The target is a bacterial HTH araC/xylS-type domain-containing protein.

Target sequence, possibly a single domain: MEKRDRKYRRFYCEKFKRMKIEGIKRIIKSNECYCFSLPCICEKAGIKYNTMRIWFKGFEKESLKDFYQGCRLKYSIELLRNKDYKISSIAYEVGFKNEEHFIRWFKKKTSETPDKFSYIKIGHGKYL

Starting minibinder sequence: SEEEPERIRRRIVEYEADEAMEVSRELVSSAEGPEEALEAMRRGGFIGDELYELLRRRLRRED

Co-folded model of the target and the binder:
């Protein structure tokens, strides 16, 4: 009887953590939340930031911050494919206060500036 | 403004509800049905009142 109750309690505890982690992952992947800090996003899910960091690391192979920054980079590259977007607009869309911070961060992540990445990897400069 | 933060919160709740509904379906064989599973999850503290009510509404629409 106690073993069965302990098994069910552990099962529900793990399911709750997984539910909260998937909610956070999906809202980050939706690309709608970069105007909010990562701690703020966790607060909206009802979980303290440090608690979510621990849970996420325990269930996933990467840190919550690395996951967030990876999705942010993927979205940045997606926006770069739309040649109608200015770099400054992309910077604000992905949550940077100014273009300079975005360029520095992007270069750190990809080894290329956004402009050079767009020219070399996407091919925008070939026709202009 | 307050509309943007509340919209994001509600969307997170909808994503959580998708996962919780899958959990309730997995537990049906150990309960007398999905509604009993939801109540057990609520009594156990695994889901709160807002999510519980949302899931109950989803379950009733499917019937």

Every structure and binding effect described here was predicted by computation, not measured.

Round 1 made two substitutions in the binder's first helix, P5→D and I8→V. With both included, the binder was predicted to outbind the starting design. The start had no reliable placement on the target, but now D5 lay against target F36 and formed a salt bridge with K44, while V8 nestled among target I27, F36 and K44. Either substitution could have been responsible, and the pair became the parent.

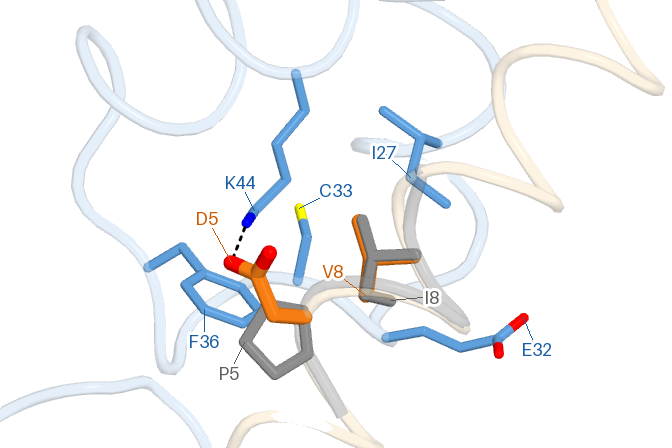
P5→D and I8→V near target I27, F36 and K44, with old side chains in gray, new ones in orange and target residues in blue. Dashes in these pictures mark polar contacts in a single prediction; the text follows the consensus of the predictions, so the two can differ.

Round 2 tried E16→M in the first helix. According to the prediction, the variant bound worse than the parent. E16 had rested against target M19 and K20, pairing with the lysine's charge. Methionine cannot make that salt bridge, which may explain why the binder no longer docked convincingly.

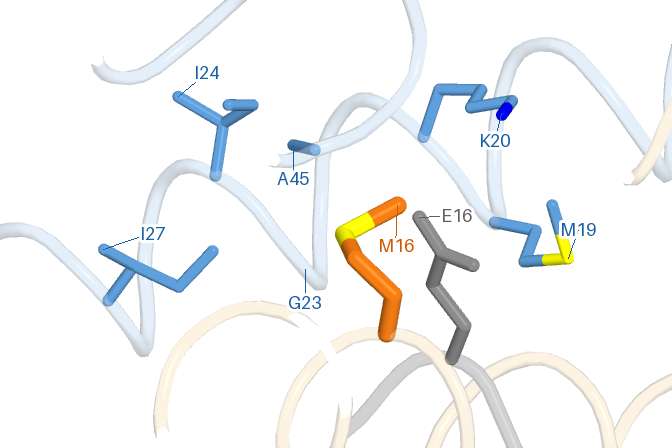
E16→M beside target M19 and K20.

In round 3, D5→Q was predicted to undermine the interaction severely. Glutamine is longer and uncharged, so it could not reproduce the aspartate's salt bridge with target K44 beside F36. No dependable binding mode remained, suggesting that the short acid mattered.

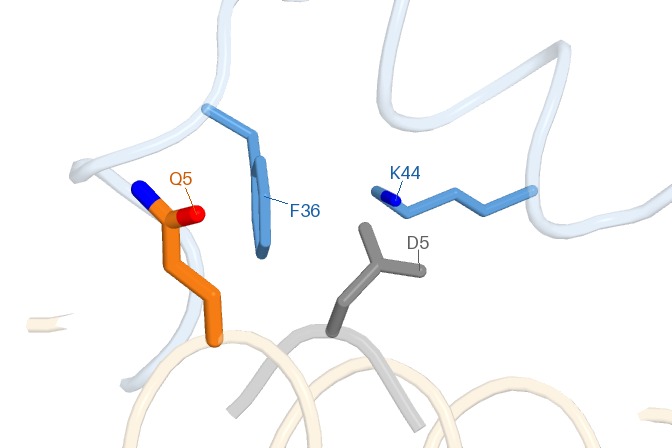
D5→Q with target F36 and K44.

With E26→D, the first-helix substitution of round 4, the binder's modelled hold loosened. E26 had formed a salt bridge with target K15, whereas the variant's placement was uncertain. Aspartate keeps the charge but is less comfortable in a helix, so the cost may have been to the binder's own structure.

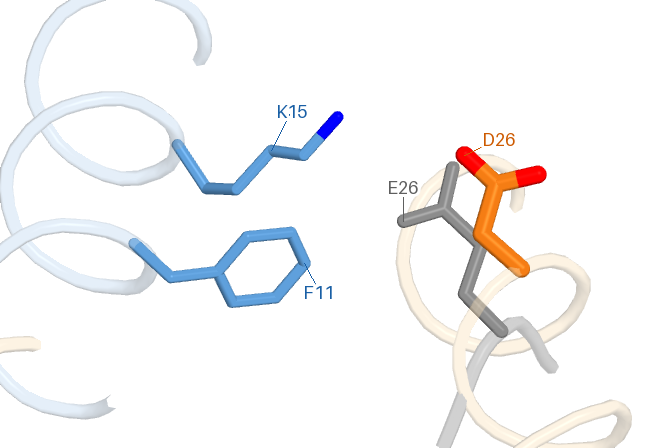
E26→D near target F11 and K15.

Round 5 combined E16→M with A40→G in the second helix. Carrying both, the binder was expected to underperform the parent, and it had no settled position. A40 had only grazed target Y8. Since E16→M had already been unfavorable alone, the result said little about the glycine.

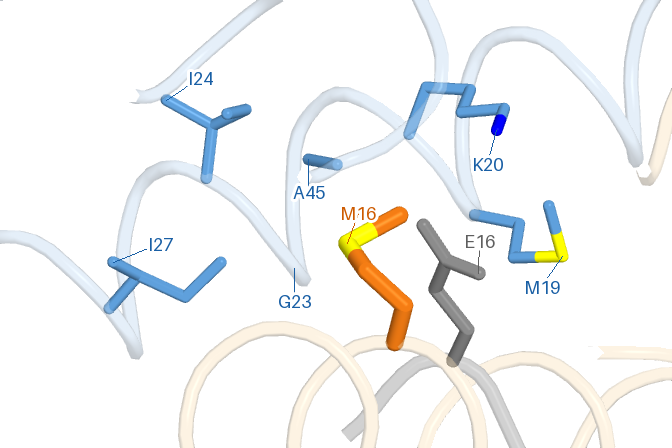
E16→M, one of the two substitutions, near target M19 and K20.

Round 6 paired E19→V in the first helix with F46→R in a loop. The prediction had this variant binding far worse than the parent, without a credible docking. E19 had contacted target M19 and E22, while F46 had sat among target Y12, K15, F16 and M19. Putting a positive charge into that largely hydrophobic patch, next to a lysine, was a plausible cause, but the valine could not be ruled out.

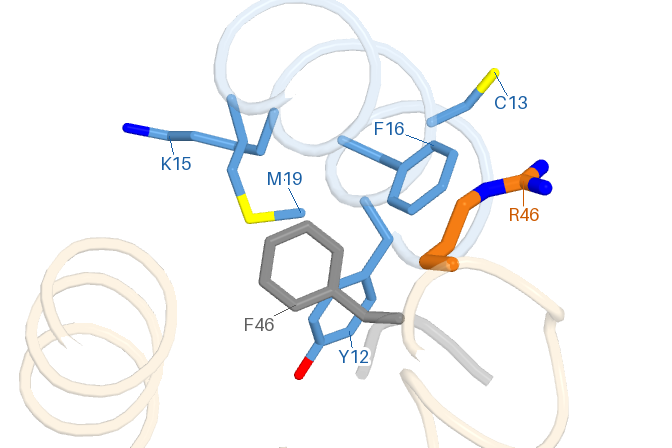
F46→R among target Y12, K15, F16 and M19.

Round 7 introduced E4→I near the start of the first helix, and the computed interaction was essentially undisturbed. Isoleucine leaned on target F36 as glutamate had. Elsewhere, binder R11 gained contact with target I27, while binder R7 lost its salt bridge to target E32. The parent was retained.

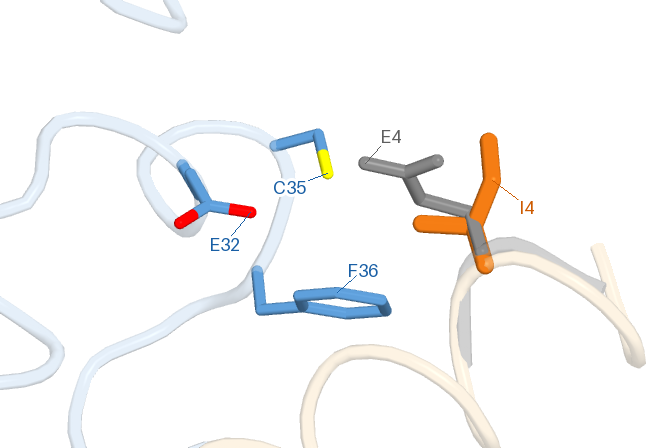
E4→I near target C35 and F36.

With F46→L in round 8, the predicted hold tightened. Leucine met the same target residues as phenylalanine, Y12, K15, F16 and M19, and binder L27 newly reached target F11. A smaller, still hydrophobic side chain may have let the binder settle more comfortably on this patch. The variant became the parent.

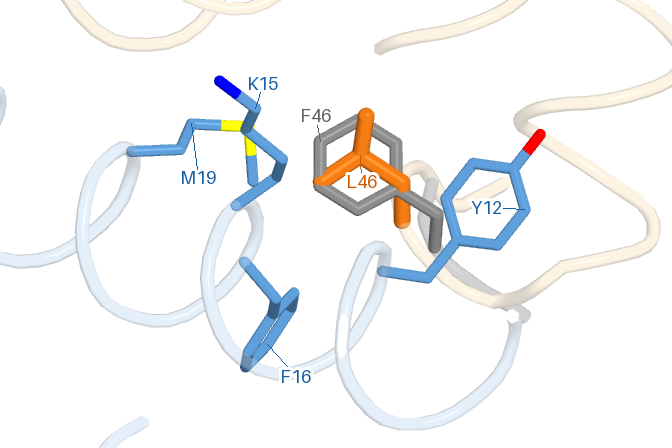
F46→L among target Y12, K15, F16 and M19.

Round 9 tested I12→F in the first helix. With phenylalanine there, the binder was expected to fall far short of the parent. I12 had fitted among target I27, K44 and A45, and the variant could not be placed with confidence. The ring was probably too bulky for that space.

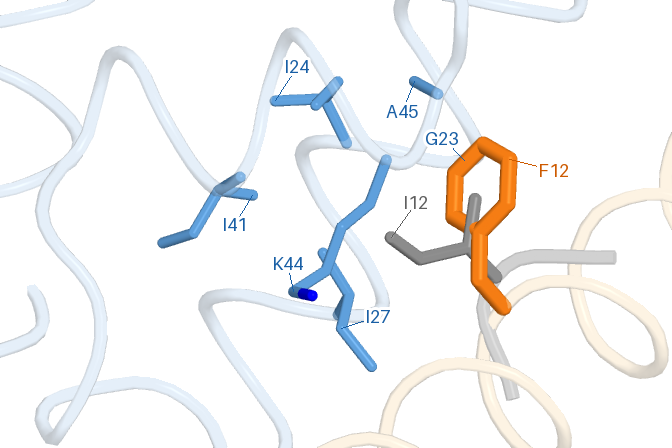
I12→F surrounded by target I27, I41, K44 and A45.

Round 10 brought A40→F to the second helix. According to the prediction, the variant bound much like the parent. Alanine had just brushed target Y12, and phenylalanine lay against target R4 instead. There seemed to be room for a ring but no reward for it, so A40 stayed.

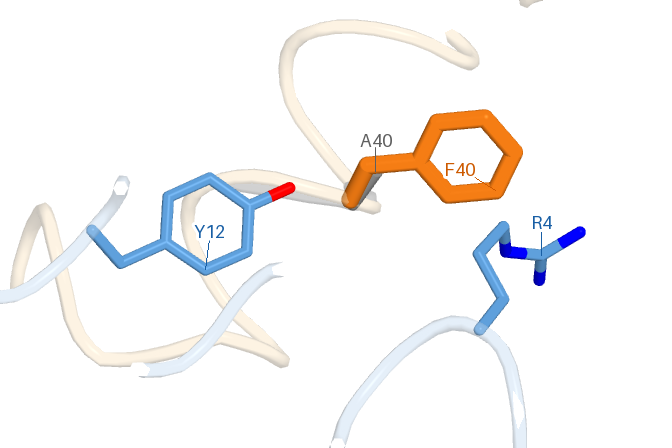
A40→F near target R4 and Y12.

In round 11, E16→F sharply undermined the modelled interaction and left the binder's placement unresolved. The glutamate's packing with target M19 and K20 had come with a salt bridge to K20. Like methionine, phenylalanine offered hydrophobic surface without the charge, and its bulk may have added to the cost.

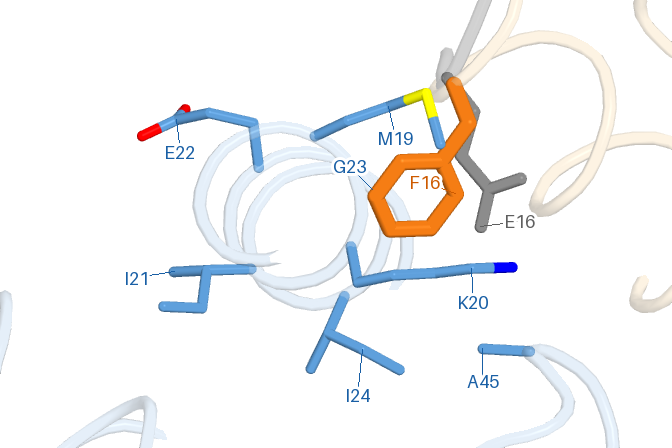
E16→F laid onto the parent's pose, near target M19, K20 and G23.

Round 12 reversed the charge at that position with E16→K, and the predicted hold loosened greatly. No reliable arrangement emerged. In the parent's geometry, the new lysine would have faced target K20, turning attraction into repulsion. Together, the substitutions at position 16 pointed to a need for an acid.

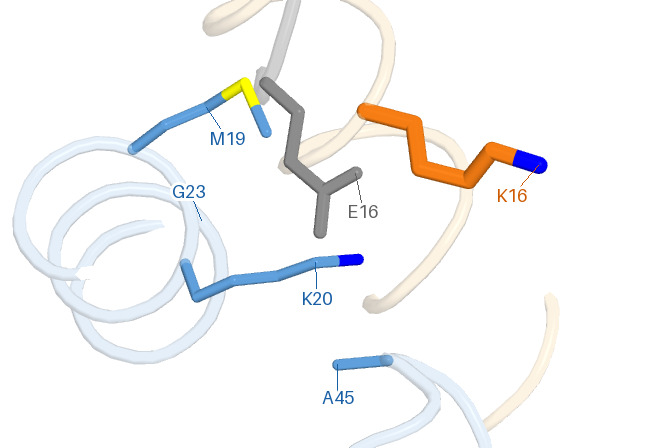
E16→K laid onto the parent's pose, near target M19 and K20.

Round 13 made Y15→H in the first helix. This binder was expected to underperform the parent by a wide margin, and its docking was doubtful. Y15 had spread across target R26 and I27. The smaller, more polar histidine ring probably could not cover the isoleucine and the arginine's long stem as well.

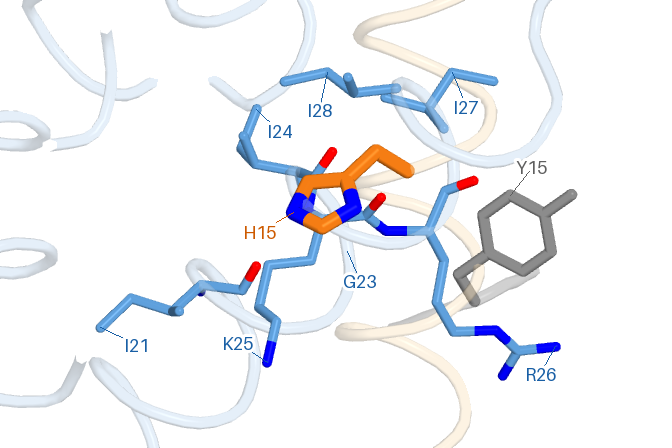
Y15→H laid onto the parent's pose, near target R26 and I27.

Round 14 tried E19→Y in the first helix. The prediction had the variant binding better than the parent. E19 had formed a salt bridge with target R18 and touched M19, but it also sat close to the like-charged target E22. Tyrosine gave up the salt bridge and packed against target K15, R18, M19 and E22. Broader packing and relief of the repulsion apparently outweighed the loss, and this became the parent.

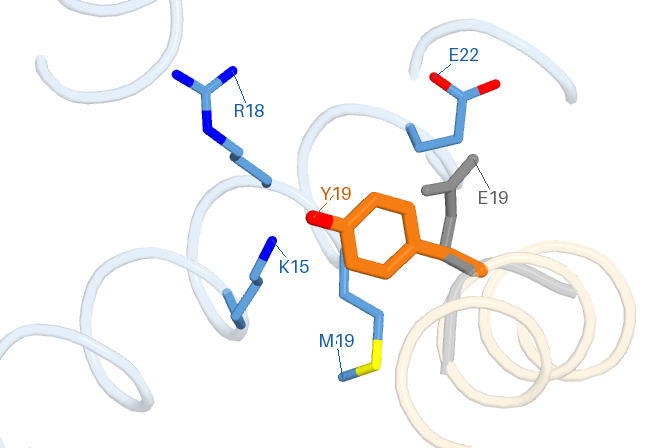
E19→Y with target K15, R18, M19 and E22.

In round 15, E32→G in a binder loop strongly reinforced the computed interaction. Neither side chain made lasting contact with the target, so the contacts did not explain the gain. Glycine can adopt backbone angles that other residues find difficult, and it may have eased the turn after the first helix. The substitution was carried into a new parent.

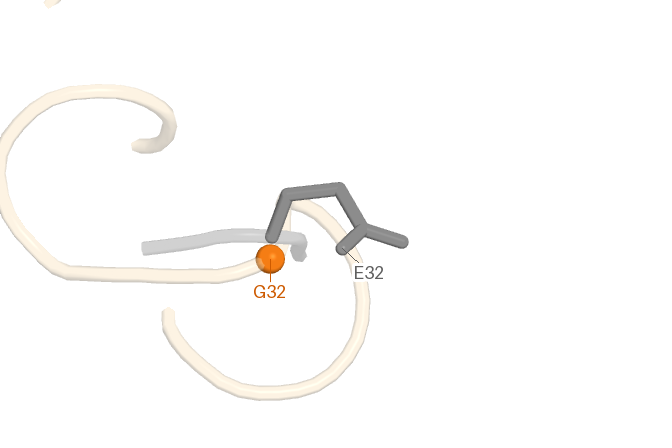
E32→G in the binder, with no target residue near enough to be drawn.

With A20→K, the first-helix substitution of round 16, the modelled hold loosened considerably. Lysine pressed against target M19, which alanine had only skimmed, but other contacts shifted. Binder D5, L27 and L51 lost their packing with target F36, F11 and M19, respectively. Binder R11 reached target I27, and binder R9 came up against the like-charged target K44. The long side chain seemed to have nudged the binder out of its fit.

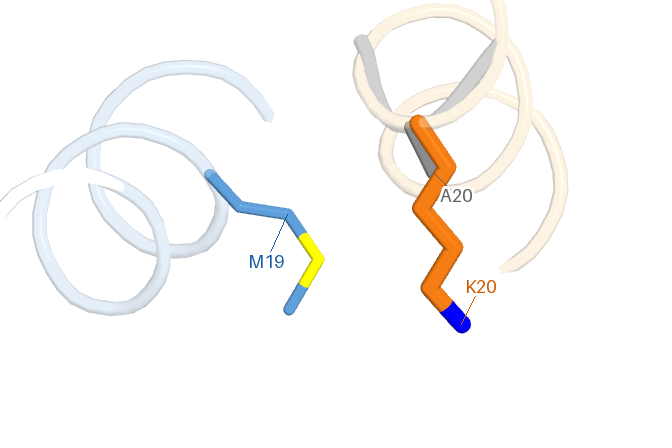
A20→K next to target M19.

Round 17 retested E4→I on the current parent. With it included, the binder was predicted to track the parent closely. Position 4 again lay against target F36 with either side chain, though binder D5 lost its contact with that ring. The substitution was not kept.

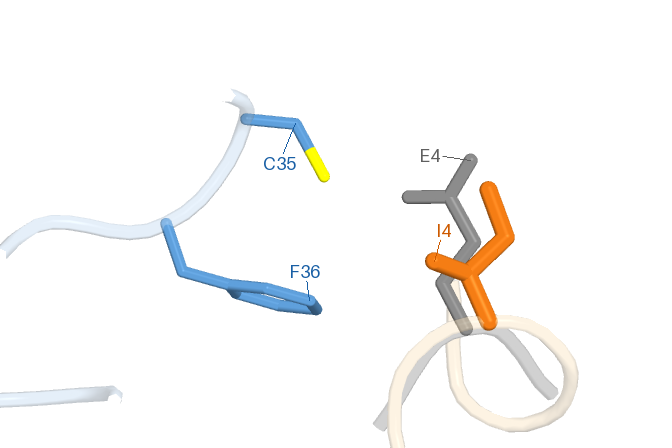
E4→I beside target C35 and F36.

Round 18 tried E26→A. According to the prediction, the variant bound about as well as the parent, which was retained. The salt bridge to target K15 disappeared, and alanine made no persistent contact. That bridge thus looked dispensable, at least in this parent. Since alanine suits helices, the result fitted the idea that aspartate had harmed the helix in round 4.

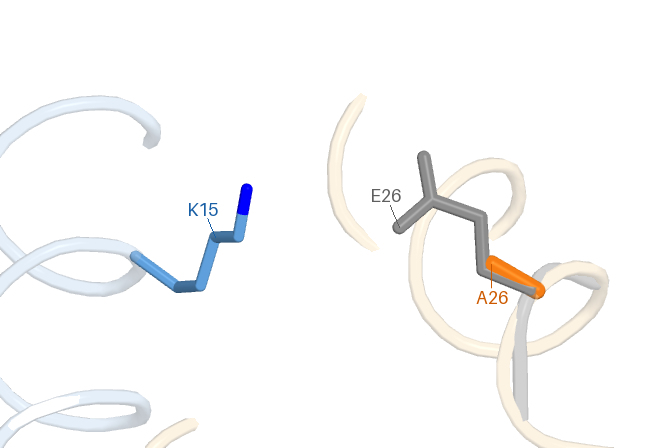
E26→A near target K15.

The best design overall came from round 15 and carried P5→D, I8→V, E19→Y, E32→G and F46→L. It had a confidently modelled interface and was predicted to bind far better than the start.

Final sequence: SEEEDERVRRRIVEYEADYAMEVSRELVSSAGGPEEALEAMRRGGLIGDELYELLRRRLRRED

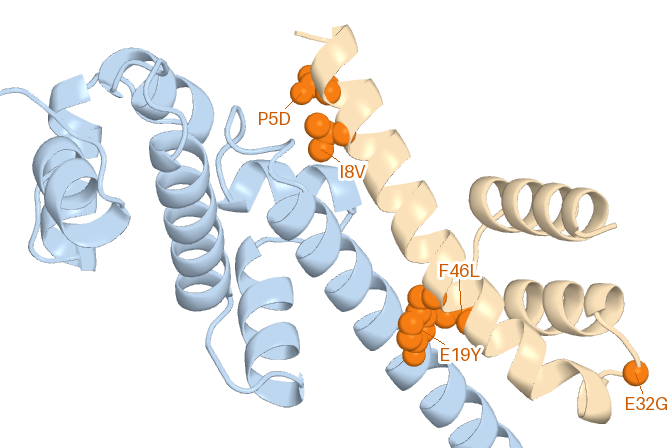
The whole final complex, with the target in pale blue, the binder in pale orange and side chains that differ from the start as orange spheres.

For this target, the predictions favored a long binder helix with modestly sized hydrophobic side chains at its center. Binder V8 and I12 occupied the surface around target I27 and K44, while tyrosines at binder positions 15 and 19 covered target R26 and I27, and K15, R18 and M19, respectively. From the loop, binder L46 suited the patch of target Y12, K15, F16 and M19 better than phenylalanine, with binder L27 and L51 adding contacts to target F11 and M19.

The predictions also favored acids facing two target lysines, binder D5 at K44 and binder E16 at K20. Further salt bridges, from binder R7 and R11 to target E32 and from binder D18 to target R26, were present but never tested directly. Glycine was preferred at binder position 32, away from the interface, while positions 4, 26 and 40 each tolerated a hydrophobic replacement without gain. The changes to avoid, on these predictions, were giving up the acid at 5 or 16, enlarging 12 to phenylalanine, and placing histidine at 15, lysine at 20, aspartate at 26 or, less certainly, arginine at 46.